The starting design is an antibody Fv modelled against the protein YjbR, with its heavy chain making most of the contacts. Nothing here is measured: structures and effects on binding are all computed.

Target sequence: MRFPMDHPLTRRVREICLPFPEATEVLAHGRSTFRAGKRQFAIVGAAHDDVGAVEFIPDELERPALLERDDVFVPPYEGAYGWLALRVEPDAGDWVLLAELIDTSYRQVALQRQLRALDGG

Starting design: VH: EVQLVESGGGLVQPGGSLRLSCAASGFEYDSLGMHWVRQAPGKGLEWVAYIFGLINIKYYADSVKGRFTISADTSKNTAYLQMNSLRAEDTAVYYCARGDDDDAEAAKSFTYWGQGTLVTVSS VL: DIQMTQSPSSLSASVGDRVTITCRASQSIDDYLAWYQQKPGKAPKLLIYSASTLQSGVPSRFSGSRSGTDFTLTISSLQPEDFATYYCQQGENFSSITFGQGTKVEIK

Predicted structure:
Amino acid sequence: MRFPMDHPLTRRVREICLPFPEATEVLAHGRSTFRAGKRQFAIVGAAHDDVGAVEFIPDELERPALLERDDVFVPPYEGAYGWLALRVEPDAGDWVLLAELIDTSYRQVALQRQLRALDGG
Amino acid sequence: EVQLVESGGGLVQPGGSLRLSCAASGFEYDSLGMHWVRQAPGKGLEWVAYIFGLINIKYYADSVKGRFTISADTSKNTAYLQMNSLRAEDTAVYYCARGDDDDAEAAKSFTYWGQGTLVTVSS
Amino acid sequence: DIQMTQSPSSLSASVGDRVTITCRASQSIDDYLAWYQQKPGKAPKLLIYSASTLQSGVPSRFSGSRSGTDFTLTISSLQPEDFATYYCQQGENFSSITFGQGTKVEIK
């Protein structure tokens, strides 16, 4: 089963993603995706053993350290475009880490005006 | 059951400071985001500020930028509004409010409101 | 900022009347519009979100609709408990939230 829009992980990721300027949620191929305008910055996807995962675009300087983690992997398809995925237990996730990874991902796809709104507040 | 409770209102002189609190309880997750909305006596609703307490995301209305600071303590599920350089036009009932996380549209409306706390700025 | 122009500012009506309140957005806000009811001394209460979705527990006499940037709240048959002030709110972005000026519905 794909991750439904009311799954506990999807609800948590929505709470993290929607506060970013002009962020929208679009269902694509049975997964919730979050866009900063035209480009995606987070995807809620399935992982091994029905444990959810969240895909994000890492800071390139942080990529090697992130890949050393047991809970980070290269997702199918999006991995070819530089995305990583974090395995997240819905009731035991490291939400601060996830929010920081999503913030970094957003900043790499956002327009300058969106970055000013995020930082000027 | 979901509850939002404001506190910290009172009488203050122009140029003074006051700190408001919004304690949240009954949510399925820790309170992650909170808005402040105010209403001057006999007037309409005015959005004031927003915080997402998990990371440093904060937004302010132009009317309060530079004077008000929003913050959160996620361990206490509490948001704060520090109000400095208060003016007579800041006199209002201050509400905290937030959306529901069931879908994107519910998240962008104010499903939950506190009872409000009155701030009076006068000589 | 997106301006929300709400009309009328007040109206007088009798129990049983059909009441219509409008809000116009200064630019497209898609369906990100909510309607609130507020009684004196009370916090606002959400009636409708996403332009036309009725909030749980709200009576079916309340309805919302959209035509472009024009949004309408309708009360099909006004009840005594409906005398209140009504506000629209746009919130497409959390960084910029605006309310209409309000519409006071008074007993005739």

Residues are numbered sequentially along each chain, not by an antibody scheme. Heavy-chain CDR-H1 and CDR-H3 meet the target helix bearing R11, R14 and E15. CDR-H2 covers the following loop at P19 and F20 and reaches a second helix at W95 and A99. Light-chain CDR-L3 touches target P19 and E22. Each round modifies the baseline, the best design up to that point.

## Round 1: heavy-chain 107

Heavy-chain A107, in CDR-H3, only grazes target L18. What does A107→F do?

It is predicted to boost binding, and joins the baseline. The ring lies against target E15, L18 and P19, probably covering nonpolar surface that a methyl group cannot reach. Heavy-chain S31 gains a hydrogen bond to target E15, although heavy-chain L32 loses its contacts.

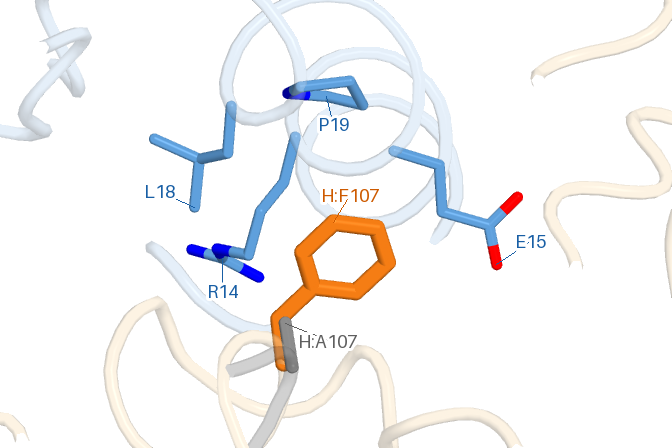
Heavy-chain A107→F beside target E15, L18 and P19, with the old side chain gray, the new one orange and target residues blue. Here and below, any dashes link polar atoms that lie close in one sampled model; the discussion ignores those that don't recur across predictions.

## Round 2: heavy-chain 50

In CDR-H2, heavy-chain Y50 rests on target P19. How does Y50→M fare?

The modelled interface deteriorates sharply, and the baseline stands. The model cannot place this variant reliably, so its contacts are unknown. Aromatic rings stack well on proline, and flexible methionine may be a poor substitute.

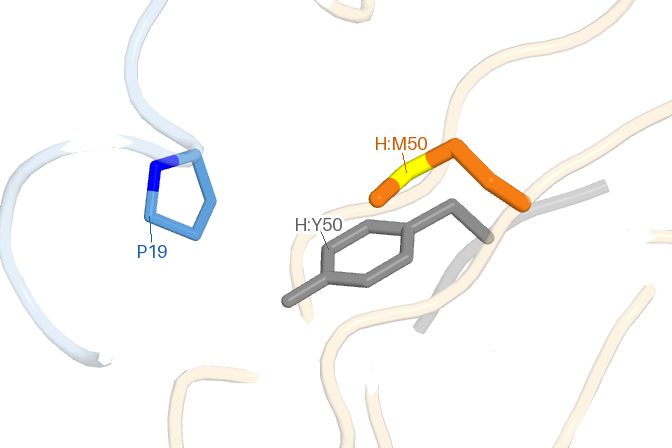
Heavy-chain Y50→M with target P19.

## Round 3: heavy-chain 54

Heavy-chain L54, also in CDR-H2, leans on target W95. What follows from L54→V?

This is predicted to diminish binding greatly, so leucine stays. Again there is no dependable pose to inspect. Valine is shorter and branches nearer the backbone, so it may fail to reach the target's second helix.

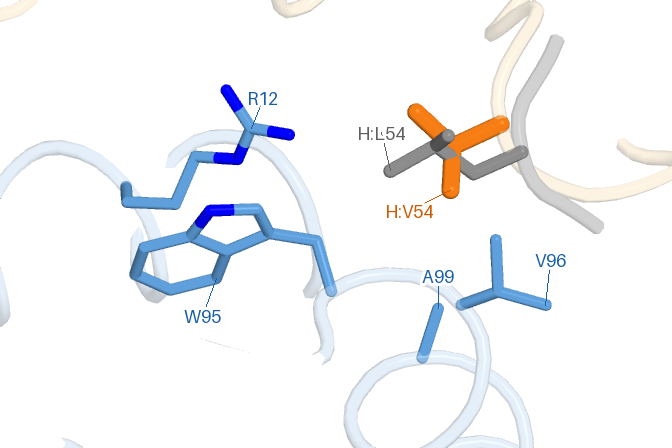
Heavy-chain L54→V with target R12, W95, V96 and A99.

## Round 4: light-chain 92

Light-chain E92, in CDR-L3, has no lasting contact with the target. What happens with E92→Y?

The variant comes out ahead in the prediction and becomes the baseline. Tyrosine settles against target E22 and T24, and heavy-chain L54 gains contact with target I16 and V96, while light-chain N93 loses its hydrogen bond to the target's E22 backbone. The benefit could come from the new contacts or from removing a negative charge near target E22.

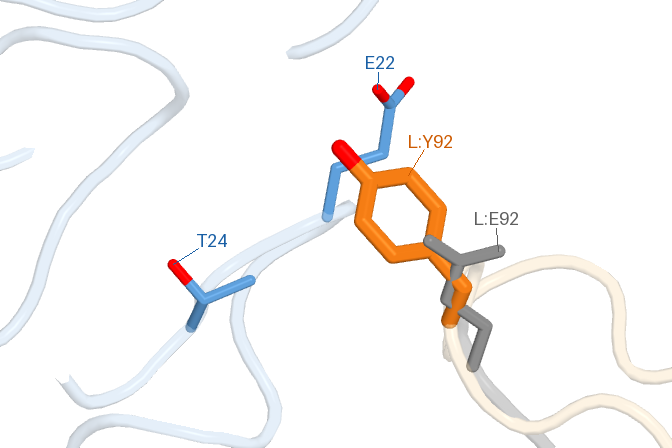
Light-chain E92→Y with target E22 and T24.

## Round 5: heavy-chain 102 and 103, light-chain 31

Heavy-chain D102 forms a salt bridge with target R11 and a backbone hydrogen bond to R14. Heavy-chain D103 skims target R14, and light-chain D31 has no stable contact. What comes of heavy-chain D102→E + D103→S + light-chain D31→S?

The modelled interface improves, and all three are carried forward. Yet heavy-chain E102 only brushes target M5, R11 and R14, and neither serine adds a contact. The contacts do not explain the gain. Less negative charge might help, but no single substitution can be credited.

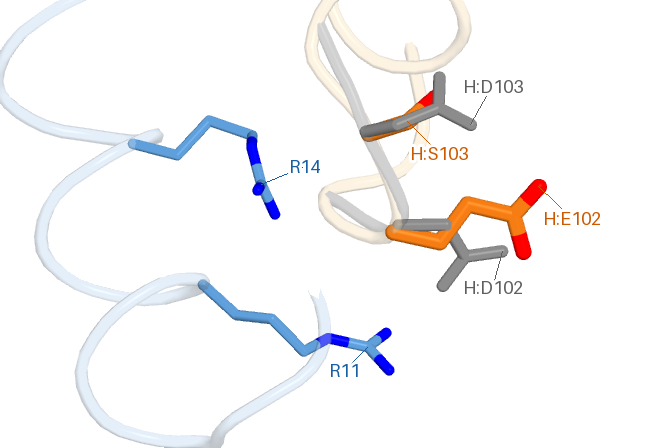
Heavy-chain D102→E + D103→S with target R11 and R14.

## Round 6: heavy-chain 108

Heavy-chain K108, in CDR-H3, lies along target L18 and hydrogen-bonds to the backbone of A23. What is the effect of K108→R, which keeps the charge?

It is predicted to be highly damaging, and lysine remains. Arginine hydrogen-bonds to the target backbone at L18 and A23, but light-chain Y32 and Y92 lose contact with target T24 and E22, respectively. Its broader tip may disturb the fit of the neighboring light chain.

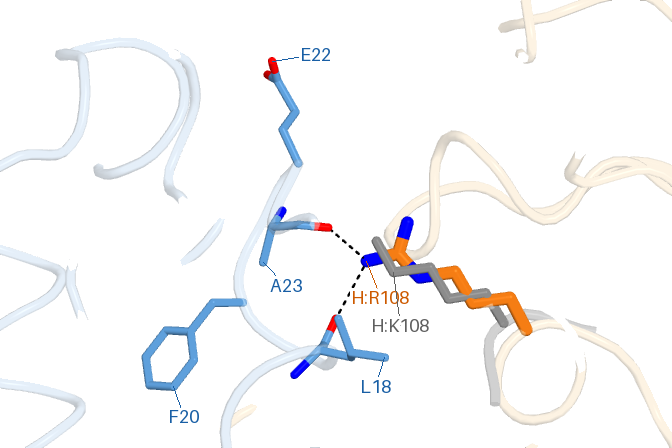
Heavy-chain K108→R with target L18, F20, E22 and A23.

## Round 7: heavy-chain 108 again

How does K108→Y do at this same heavy-chain site, where lysine meets target L18 and A23?

It falls far behind in the prediction and is dropped. Tyrosine preserves both of lysine's interactions, yet the same light-chain contacts vanish. Since a charged and a neutral replacement fare alike, bulk is a likelier cause than charge.

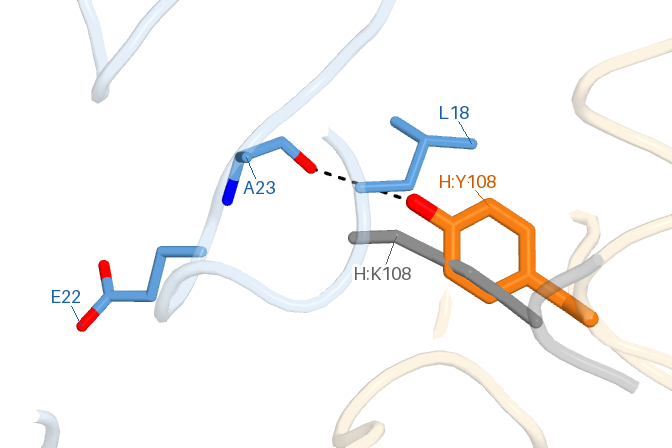
Heavy-chain K108→Y with target L18, E22 and A23.

## Round 8: heavy-chain 52, 102 and 103

Heavy-chain F52, in CDR-H2, covers target E15, I16 and P19, while heavy-chain E102 and S103 make only glancing contacts around target R14. What does F52→W + E102→D + S103→Q bring?

The combination is predicted to diminish binding, leaving the baseline unchanged. Each new side chain touches what its predecessor did, so the contacts offer no explanation. Tryptophan may be too large, but its effect is not isolated.

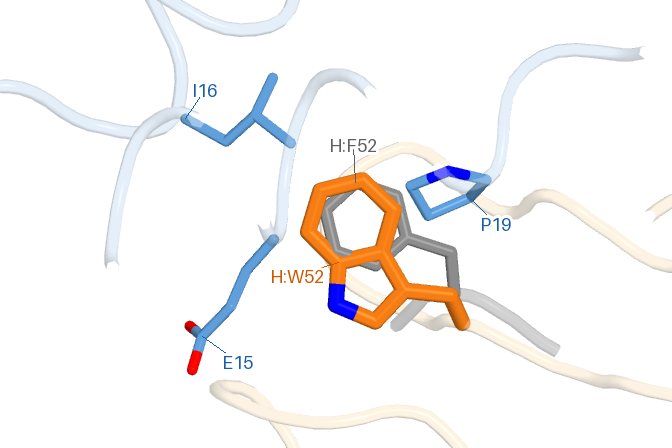
Heavy-chain F52→W with target E15, I16 and P19.

## Round 9: heavy-chain 103, light-chain 92 and 95

Heavy-chain S103 skims target R14, and in CDR-L3, light-chain Y92 and S95 sit against target E22 and P21, respectively. How does heavy-chain S103→Y + light-chain Y92→F + S95→D turn out?

The modelled interface deteriorates severely, and none is kept. Both light-chain contacts fade to a light touch, while the heavy-chain tyrosine still only grazes target R14. An aspartate near the target's P21 and acidic E22 could be unfavorable, though the three effects cannot be separated.

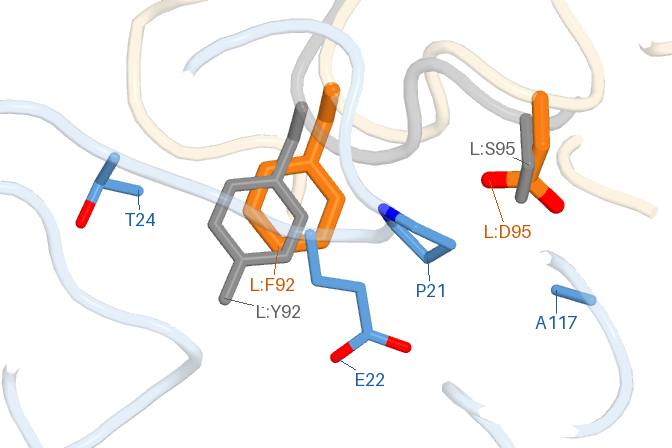
Light-chain S95→D + Y92→F with target P21, E22, T24 and A117.

## Round 10: heavy-chain 52

With heavy-chain F52 lying over target E15, I16 and P19, what does F52→H do by itself?

It is predicted to be tolerated, with no clear gain, so the baseline keeps phenylalanine. Histidine stays on target P19 and hydrogen-bonds to the E15 backbone, but leaves I16. The polar interaction may offset the lost nonpolar contact.

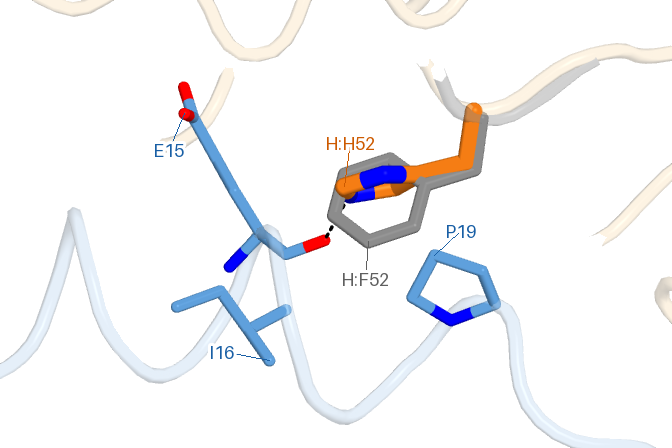
Heavy-chain F52→H with target E15, I16 and P19.

## Round 11: light-chain 92

Light-chain Y92 rests against target E22. Where does Y92→N leave the design?

Predicted binding is essentially unchanged, and tyrosine is retained. Asparagine makes no persistent contact, but light-chain N93 regains its hydrogen bond to the target's E22 backbone. The ring thus seems dispensable, suggesting that round 4 owed much to removing glutamate.

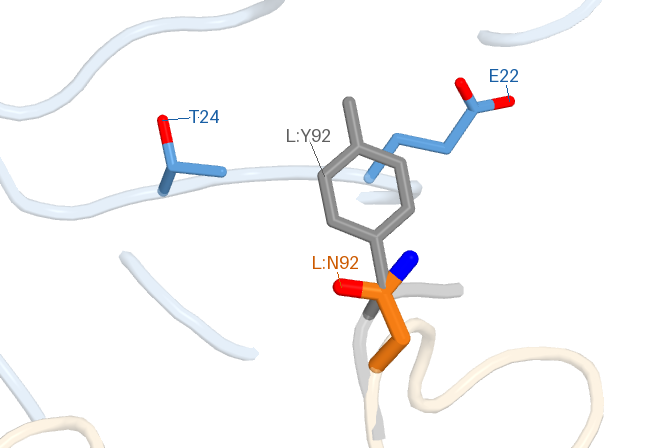
Light-chain Y92→N with target E22 and T24.

## Round 12: light-chain 32

In CDR-L1, light-chain Y32 touches T24 on a target strand. What results from Y32→L?

The variant comes out behind in the prediction and is set aside. Leucine has no steady hold on the target, and light-chain Y92 slips off target E22. The longer aromatic side chain probably reaches the strand while supporting its neighbor.

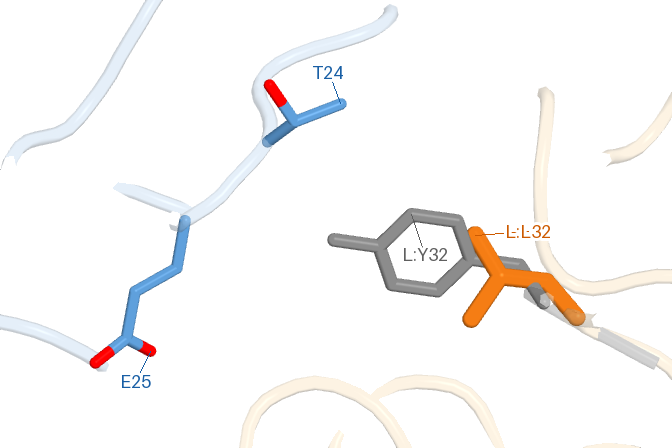
Light-chain Y32→L with target T24 and E25.

## Round 13: heavy-chain 101

Heavy-chain D101, in CDR-H3, lies against target R11 and E15. It forms a salt bridge with R11 and a backbone hydrogen bond to R14, but shares E15's negative charge. What does D101→L do?

The substitution is predicted to be advantageous and enters the baseline. Leucine gives up the salt bridge but keeps the other contacts, and heavy-chain Y29 and S31 recover hydrogen bonds to the target's P8 backbone and E15, respectively. Relief from charge repulsion probably outweighs the lost ion pair.

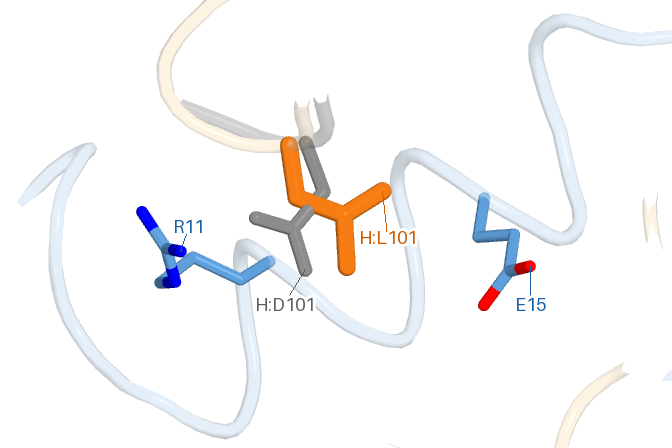
Heavy-chain D101→L with target R11 and E15.

## Round 14: heavy-chain 59

Heavy-chain Y59, in CDR-H2, hydrogen-bonds to the backbone of target P19 and lies on P21. How does Y59→Q compare?

It is predicted to diminish binding substantially, so tyrosine stays. Glutamine keeps the hydrogen bond but loses target P21. Other contacts rearrange, and the salt bridge between heavy-chain E28 and target R11 disappears. The ring's fit against proline appears to matter beyond the hydrogen bond.

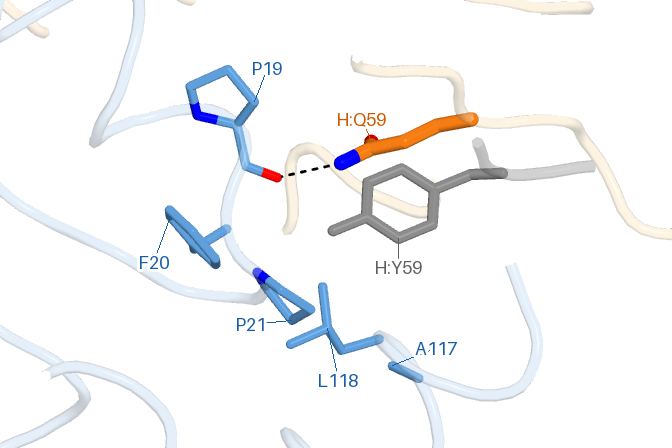
Heavy-chain Y59→Q with target P19, F20, P21, A117 and L118.

## The resulting design

The best design overall comes from round 13 and carries heavy-chain D101→L + D102→E + D103→S + A107→F and light-chain D31→S + E92→Y. It comes out far ahead of the start in the prediction, with a confidently modelled interface.

Final design: VH: EVQLVESGGGLVQPGGSLRLSCAASGFEYDSLGMHWVRQAPGKGLEWVAYIFGLINIKYYADSVKGRFTISADTSKNTAYLQMNSLRAEDTAVYYCARGDLESAEAFKSFTYWGQGTLVTVSS VL: DIQMTQSPSSLSASVGDRVTITCRASQSIDSYLAWYQQKPGKAPKLLIYSASTLQSGVPSRFSGSRSGTDFTLTISSLQPEDFATYYCQQGYNFSSITFGQGTKVEIK

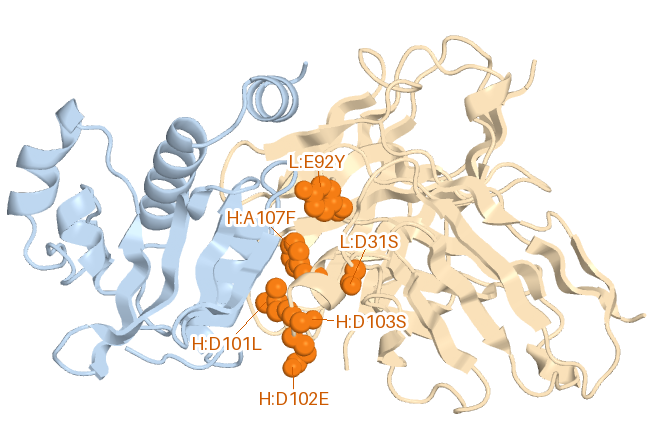
The whole final complex, with the target pale blue, the binder pale orange and side chains that differ from the start as orange spheres.

The predictions favor aromatic rings around the target's L18, P19 and P21, supplied by heavy-chain Y50, Y59 and F107, with phenylalanine or histidine at heavy-chain 52. They favor leucine at heavy-chain 54 against target W95, lysine at heavy-chain 108 by target L18 and A23, and tyrosine at light-chain 32 against target T24.

Near the target's acidic residues, neutral side chains are preferred: leucine at heavy-chain 101 beside E15, and tyrosine or asparagine at light-chain 92 beside E22. The models argue against acids at those two positions, bulkier side chains at heavy-chain 108, a shorter one at heavy-chain 54, and giving up the rings at heavy-chain 50 and 59 or light-chain 32.